The starting design was a 115-residue nanobody modelled against a HicA family toxin of a type II toxin-antitoxin system. It sat across both ends of the target chain, with CDR2 mainly against the C-terminal helix and CDR3 along the N-terminal segment.

Target sequence: MVKLPIISADEVIGALNKKGFKKVRQSGSHIALQKLEEGKTNTVIVPAHKELAKGTLRSIIRKSGLTVEDFLKLL

Starting nanobody: QLQLVESGGGLVQAGGSMRLSCAASRNIDDFIMGWHRQAPGKQRELVAKIVVTVATYADSVKGRFTISRDNTKNTVYLQMNSLKVEDTAVYYCAAKEFGRGPEYWGQGTQVTVSS

A model of the two together, with the target as the first chain:
Amino acid sequence: MVKLPIISADEVIGALNKKGFKKVRQSGSHIALQKLEEGKTNTVIVPAHKELAKGTLRSIIRKSGLTVEDFLKLL
Amino acid sequence: QLQLVESGGGLVQAGGSMRLSCAASRNIDDFIMGWHRQAPGKQRELVAKIVVTVATYADSVKGRFTISRDNTKNTVYLQMNSLKVEDTAVYYCAAKEFGRGPEYWGQGTQVTVSS
């Protein structure tokens, strides 16, 4: 199992942008990213934190449809 | 705050192998480490990077080059096999800290591949 680094919401958003996710709104401390893929919408919520908890990051990666390995390549 | 020193470059015949080393002045656990190269008259290009344990390679070197890191020695390696004349370049070690830290660069080491 690959260890997850401690990274920021901005780093996560930057990585997900490379896979077609775009910021569509922010509600308080939560940033919604959406990717449209063949008529389907995939939405991922990213807490606007300077340091994301590793469990939170793991959940974001999973919901984005990426493996940890593929996500790390985007950093 | 982080100094990087490359070593291991030099002259090698085409088809040969060479291993570059990059010694860091402190712990590199929280850094993305990478190798870039710049051939004469060309832009600097990423050759390989390693994020934690996950390596990514330029298409031109896949299957021939291997990046690795030994965090206990604060050292990053680039094993270069099946070298080609077009691999001739100055090779630079680079580091970027997670959490939006600055990028750090070494001075570079020349690799020359002769036919």

Numbering runs sequentially along each chain, without an antibody scheme. The binder's Ile32, Val51, Val52 and Val54 together covered target Val2, Glu69, Leu72, Lys73 and Leu75, and its Lys49 hydrogen-bonded to the backbone of the last two. In CDR3, Phe98 rested on target Pro5 and Ile7, the Gly99 backbone bonded to target Glu11, and Arg100 paired with target Asp10. All structures here, and all gains, losses and ties, were computed rather than measured. Each variant was built on and compared with the reference, the best design up to that point.

The first variant changed Lys96 to Tyr in CDR3, where the lysine had no lasting contact with the target. Predicted binding worsened. The tyrosine hydrogen-bonded to target Glu11, but Arg100 no longer lay against target Asp10, so the new bond may not have repaid that loss and the removal of a positive charge.

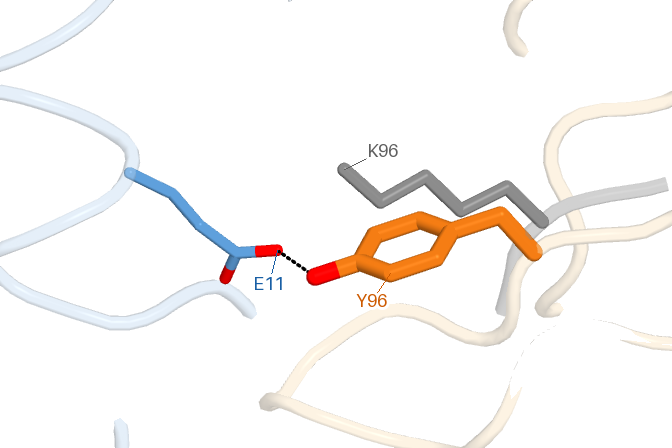
Lys96 to Tyr near target Glu11, with the old side chain gray, the new one orange and the target blue. These views use one predicted model apiece and draw its polar contacts as dashes; the description keeps to bonds found in a majority of the models.

Ala55 to Glu replaced a CDR2 residue that only grazed target Lys73. Binding was expected to be about the same. The glutamate also just brushed Lys73, apparently forming no useful charge pair, and Arg100 lost its packing against target Asp10. The reference was unchanged.

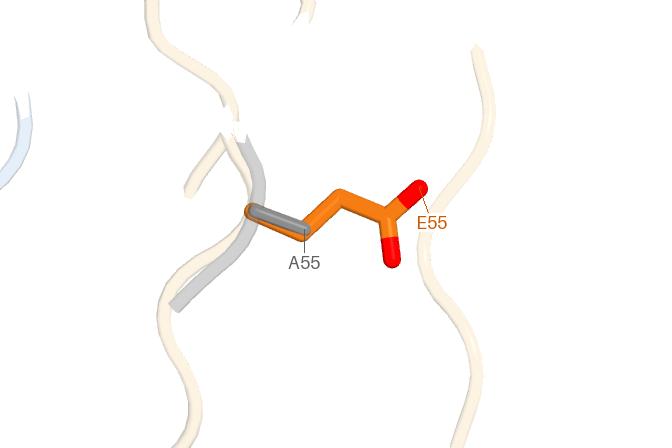
Ala55 to Glu, with no target residue near enough to be drawn.

Lys49 to Glu and Phe98 to Asn replaced the hydrogen-bond donor to target Lys73 and Leu75 and the ring on target Pro5 and Ile7. Together they strongly disfavored binding in the model. The variant could not be placed reliably on the target. Glutamate cannot donate those bonds and asparagine offers little nonpolar surface, so either could have been responsible.

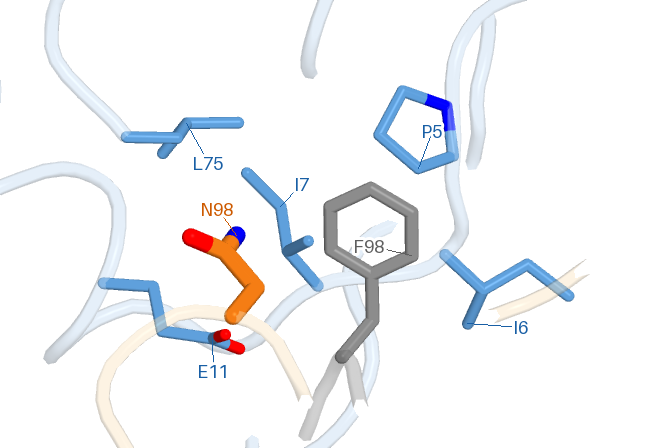
Phe98 to Asn, laid onto the reference pose, with target Pro5, Ile6, Ile7, Glu11 and Leu75.

Phe98 to Ile changed only the residue lying on target Pro5 and Ile7. This variant was predicted to perform worse than the reference. Isoleucine kept Pro5 but lost Ile7, probably because its shorter, branched side chain could not span both, and Arg100 eased away from target Asp10.

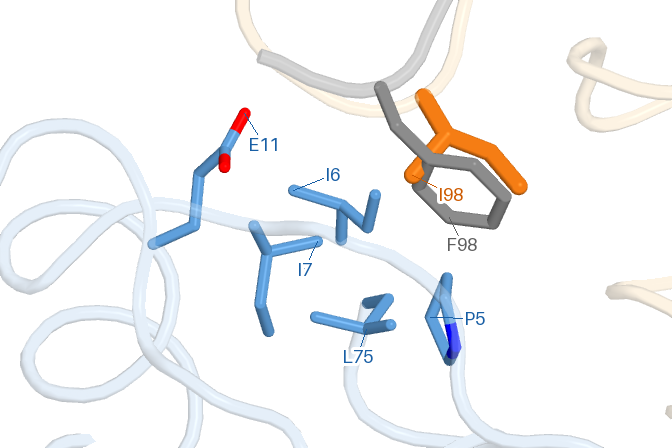
Phe98 to Ile, with target Pro5, Ile6, Ile7, Glu11 and Leu75.

Val54 to Gly came with Arg100 to Phe. The valine had touched target Val2, Glu69, Leu72 and Lys73, and the arginine had formed a salt bridge with target Asp10. The computed outlook was strongly negative, and no dependable pose emerged. Stripping a well-packed side chain from CDR2 was a plausible cause, though it could not be separated from removing the arginine.

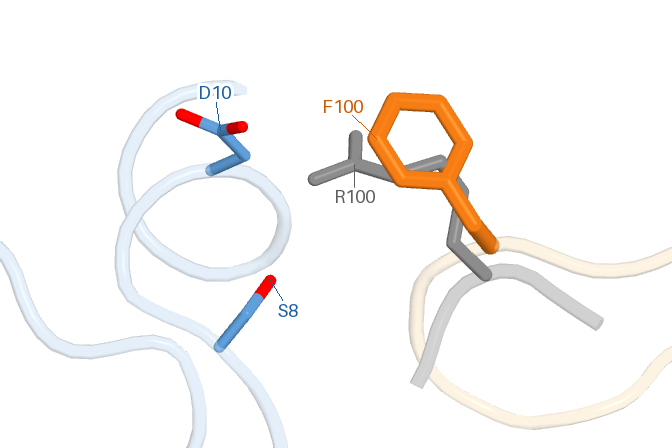
Arg100 to Phe, laid onto the reference pose, with target Ser8 and Asp10.

Val52 to Thr and Thr53 to Lys altered CDR2 neighbors, the first seated on target Val2 and Leu72, the second skimming Val2. The result was a loss in predicted affinity. Thr52 made only glancing contacts and Lys53 none that persisted. Lys49 also lost its bond to target Lys73, and Arg100 its packing on Asp10. A hydroxyl at position 52 may have suited this largely nonpolar patch poorly.

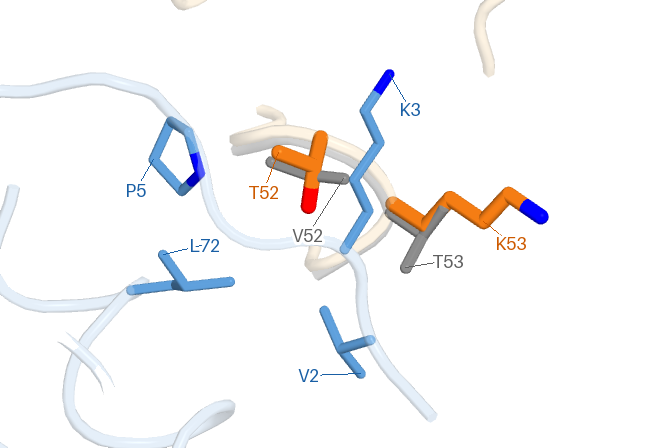
Val52 to Thr and Thr53 to Lys, with target Val2, Lys3, Pro5 and Leu72.

Next came Ile32 to Arg, in CDR1 against target Leu75, with Val52 to Met, against target Val2 and Leu72. Modelled binding improved, and this variant became the reference. Met52 lay across target Lys3, Pro5 and Leu72, while Arg32 only brushed Leu75 and Arg100 stopped packing on Asp10. Methionine's longer, flexible side chain offered a likely explanation, but neither substitution was tested alone.

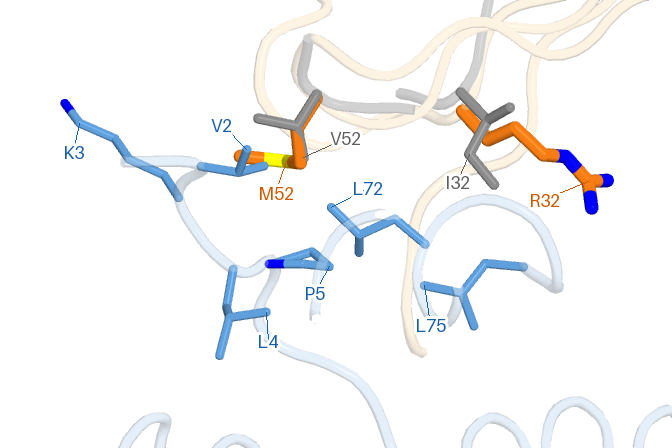
Val52 to Met and Ile32 to Arg, with target Val2, Lys3, Leu4, Pro5, Leu72 and Leu75.

Met52 to Tyr put a ring where methionine met target Lys3, Pro5 and Leu72. It was computed to be roughly neutral, and Met52 stayed. The tyrosine traded Leu72 for target Leu4, and Val51 came off target Leu75, so gains and losses may have cancelled.

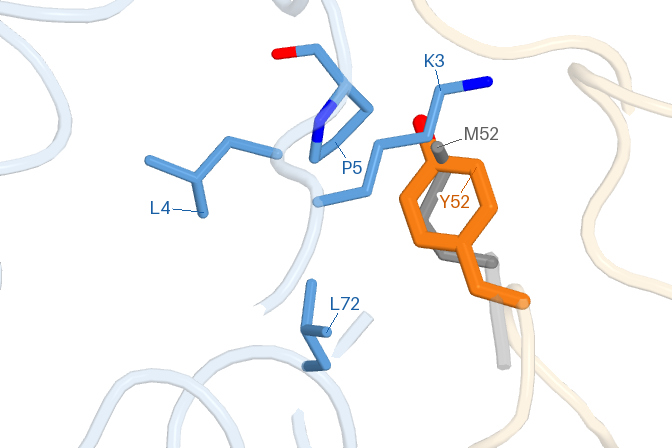
Met52 to Tyr, with target Lys3, Leu4, Pro5 and Leu72.

Phe98 to His exchanged the ring on target Pro5 and Ile7 for a smaller, more polar one. In the prediction it fared worse than the reference. Histidine touched the same residues, so the contacts did not explain the drop, although a polar ring may be costlier to bury there.

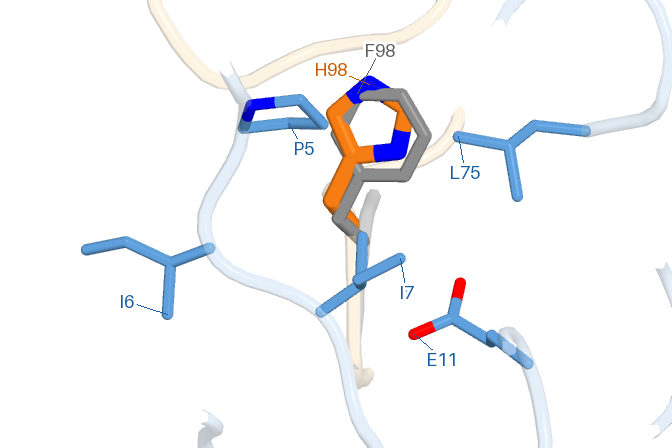
Phe98 to His, with target Pro5, Ile6, Ile7, Glu11 and Leu75.

Val51 to Tyr was paired with Thr56 to Asp in CDR2. The valine had rested on target Leu72 and Leu75, and the threonine had grazed Lys73. The outlook for binding was predicted to be far poorer. Tyr51 swapped Leu75 for target Pro5, and Met52 lost both Pro5 and Leu72, suggesting that the ring crowded its neighbor. New contacts from Asp56, Asp30 and Arg32, to target Lys73, Lys3 and Leu75 respectively, did not compensate.

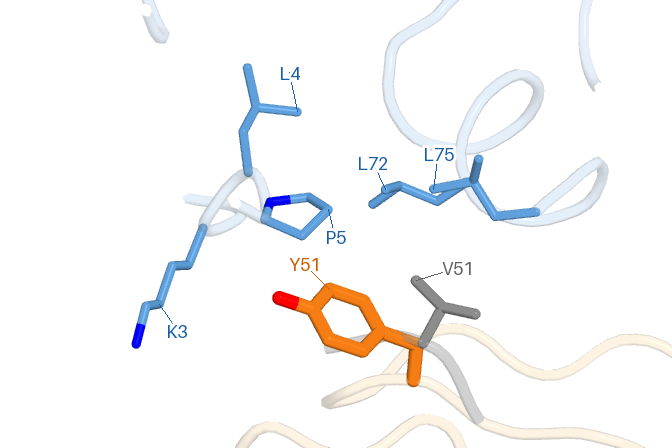
Val51 to Tyr, with target Lys3, Leu4, Pro5, Leu72 and Leu75.

Asp30 to Asn neutralized a CDR1 residue that had no stable contact with the target. It gave a large gain in predicted affinity and was carried forward. Asn30 settled against target Ile6 and hydrogen-bonded to its backbone, while target Glu11 gained a salt bridge with Lys96 and packing from Phe98. Unlike a carboxylate, an amide can donate a hydrogen bond, which may have anchored CDR1 and helped seat CDR3.

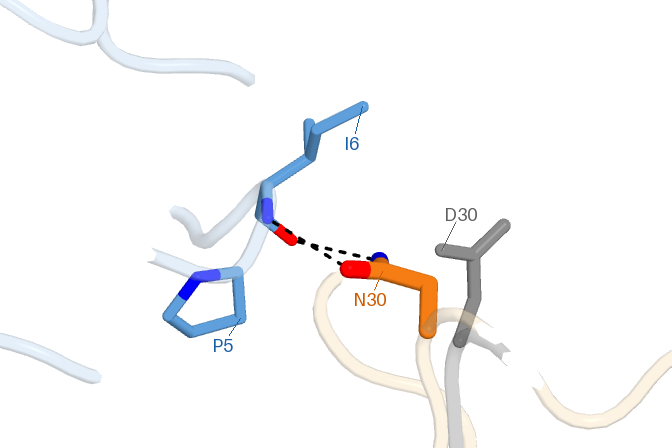
Asp30 to Asn, with target Pro5 and Ile6.

Another variant combined Arg32 to Leu, at the edge of target Leu75, with Met52 to Tyr, where methionine now covered target Lys3, Leu4, Pro5 and Leu72. Computed binding worsened sharply. Leu32 pressed against Leu75, but Tyr52 missed Leu72, Val51 left Leu75, and Asn30 lost its hold on target Ile6. Since Tyr52 had been tolerated before Asn30 was present, losing that hold may have been the main cost.

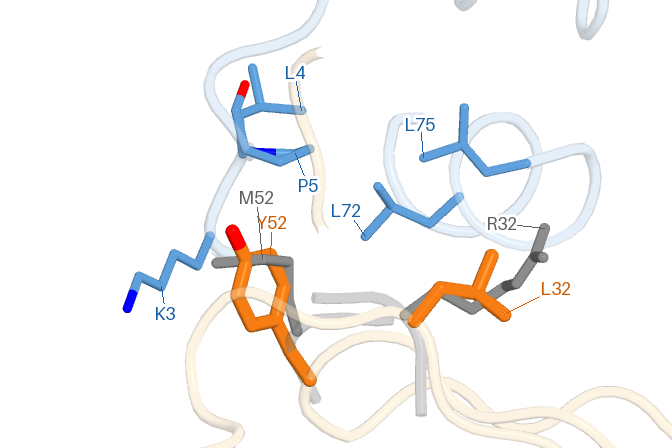
Met52 to Tyr and Arg32 to Leu, with target Lys3, Leu4, Pro5, Leu72 and Leu75.

Lys96 to Tyr and Pro102 to Asn changed two CDR3 residues, one salt-bridged to target Glu11 and one without a regular partner. The pair was expected to tighten binding, and both entered the reference. Tyr96 hydrogen-bonded to Glu11 and packed against it in place of Phe98. Asn102 made no lasting contact, and Lys49 came near the like-charged target Lys18. Tyr96 alone had been unfavorable in the starting design, so the difference may have come from the intervening substitutions or from Asn102.

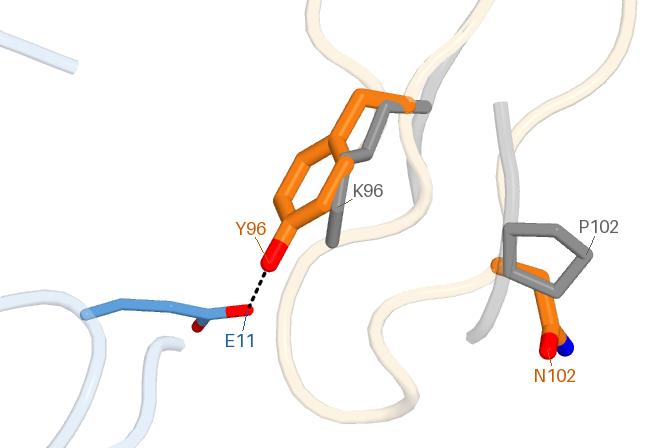
Lys96 to Tyr and Pro102 to Asn, with target Glu11.

Asn30 to Val and Val51 to Met replaced the amide on target Ile6 and the valine on target Leu72 and Leu75. The model strongly disfavored this combination. Val30, with no side-chain hydrogen bonding, lost Ile6. Met51 shifted from Leu72 to target Pro5, while Met52 lost target Leu4 and Leu72 and Phe98 lost Pro5. Both a missing anchor and crowding probably mattered, despite new contacts from Arg32 and Phe98.

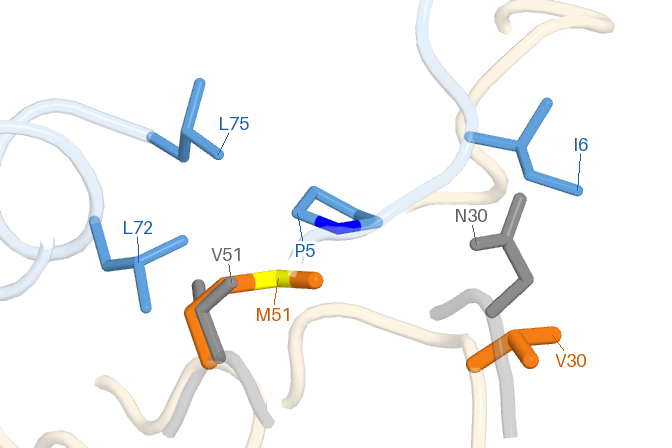
Val51 to Met and Asn30 to Val, with target Pro5, Ile6, Leu72 and Leu75.

Arg32 to Ile accompanied Met52 to Tyr. The arginine by now rested on target Leu75, and the methionine on target Lys3, Leu4, Pro5 and Leu72. The variant was predicted to perform far worse than the reference. Ile32 kept Leu75, but Tyr52 again missed Leu72, Val51 lost Leu75, and Asn30 separated from target Ile6. This echoed the Leu32 variant, suggesting that the Asn30 contact depended on position 32, position 52 or both.

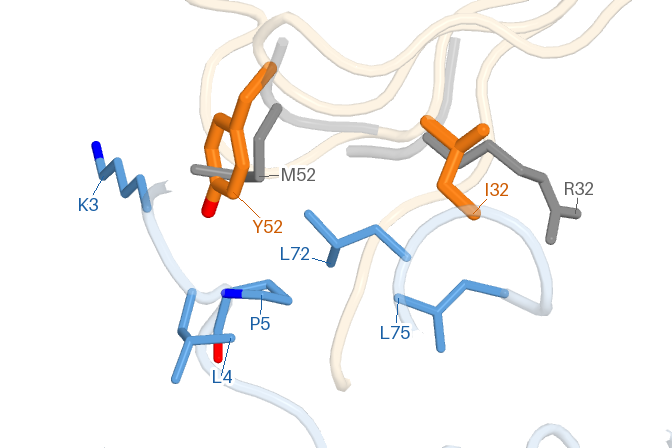
Met52 to Tyr and Arg32 to Ile, with target Lys3, Leu4, Pro5, Leu72 and Leu75.

Phe98 to Pro and Gly99 to Asp altered the ring on target Pro5, Ile7 and Leu75 and the residue whose backbone bonded to target Glu11. The modelled outlook was much worse. Both new residues merely skimmed the target, and Asn30 and Lys49 lost their bonds to target Ile6 and Lys73, although Arg32 picked up Ile6 and Glu11. Proline may have reshaped the loop, and Glu11 may have repelled the aspartate.

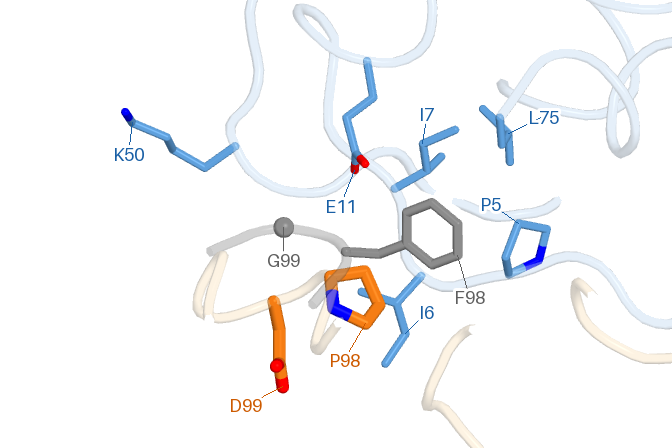
Phe98 to Pro and Gly99 to Asp, with target Pro5, Ile6, Ile7, Glu11, Lys50 and Leu75.

The best design overall carried Asp30 to Asn, Ile32 to Arg, Val52 to Met, Lys96 to Tyr and Pro102 to Asn. It was predicted to bind far better than the start, with a confidently modelled interface.

Final nanobody: QLQLVESGGGLVQAGGSMRLSCAASRNIDNFRMGWHRQAPGKQRELVAKIVMTVATYADSVKGRFTISRDNTKNTVYLQMNSLKVEDTAVYYCAAYEFGRGNEYWGQGTQVTVSS

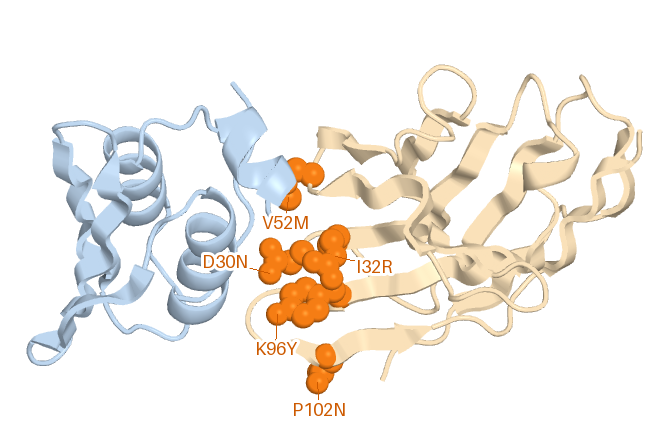
The final complex, with the target pale blue, the binder pale orange and side chains that differ from the start as orange spheres.

The predictions favored a binder that covered the nonpolar surface formed by target Pro5, Ile7, Leu72 and Leu75. That meant a compact Val51, a long and flexible Met52 and a nonpolar aromatic Phe98, with Val54 against the C-terminal helix. Around this patch they favored hydrogen bonds: a neutral amide at position 30 for the backbone of target Ile6, Lys49 for the backbone of target Lys73 and Leu75, and the Gly99 backbone for target Glu11. Arg32 and Tyr96 were favored only in combination with other substitutions, and the contact between Arg100 and target Asp10 appeared dispensable. The predictions argued against an acid at position 30 and smaller or more polar residues at 98. On the less direct evidence of paired substitutions, they also argued against bulk at 51, a small polar residue at 52, glycine at 54, acids at 49 or 99, and an aliphatic residue at 32 together with Tyr52.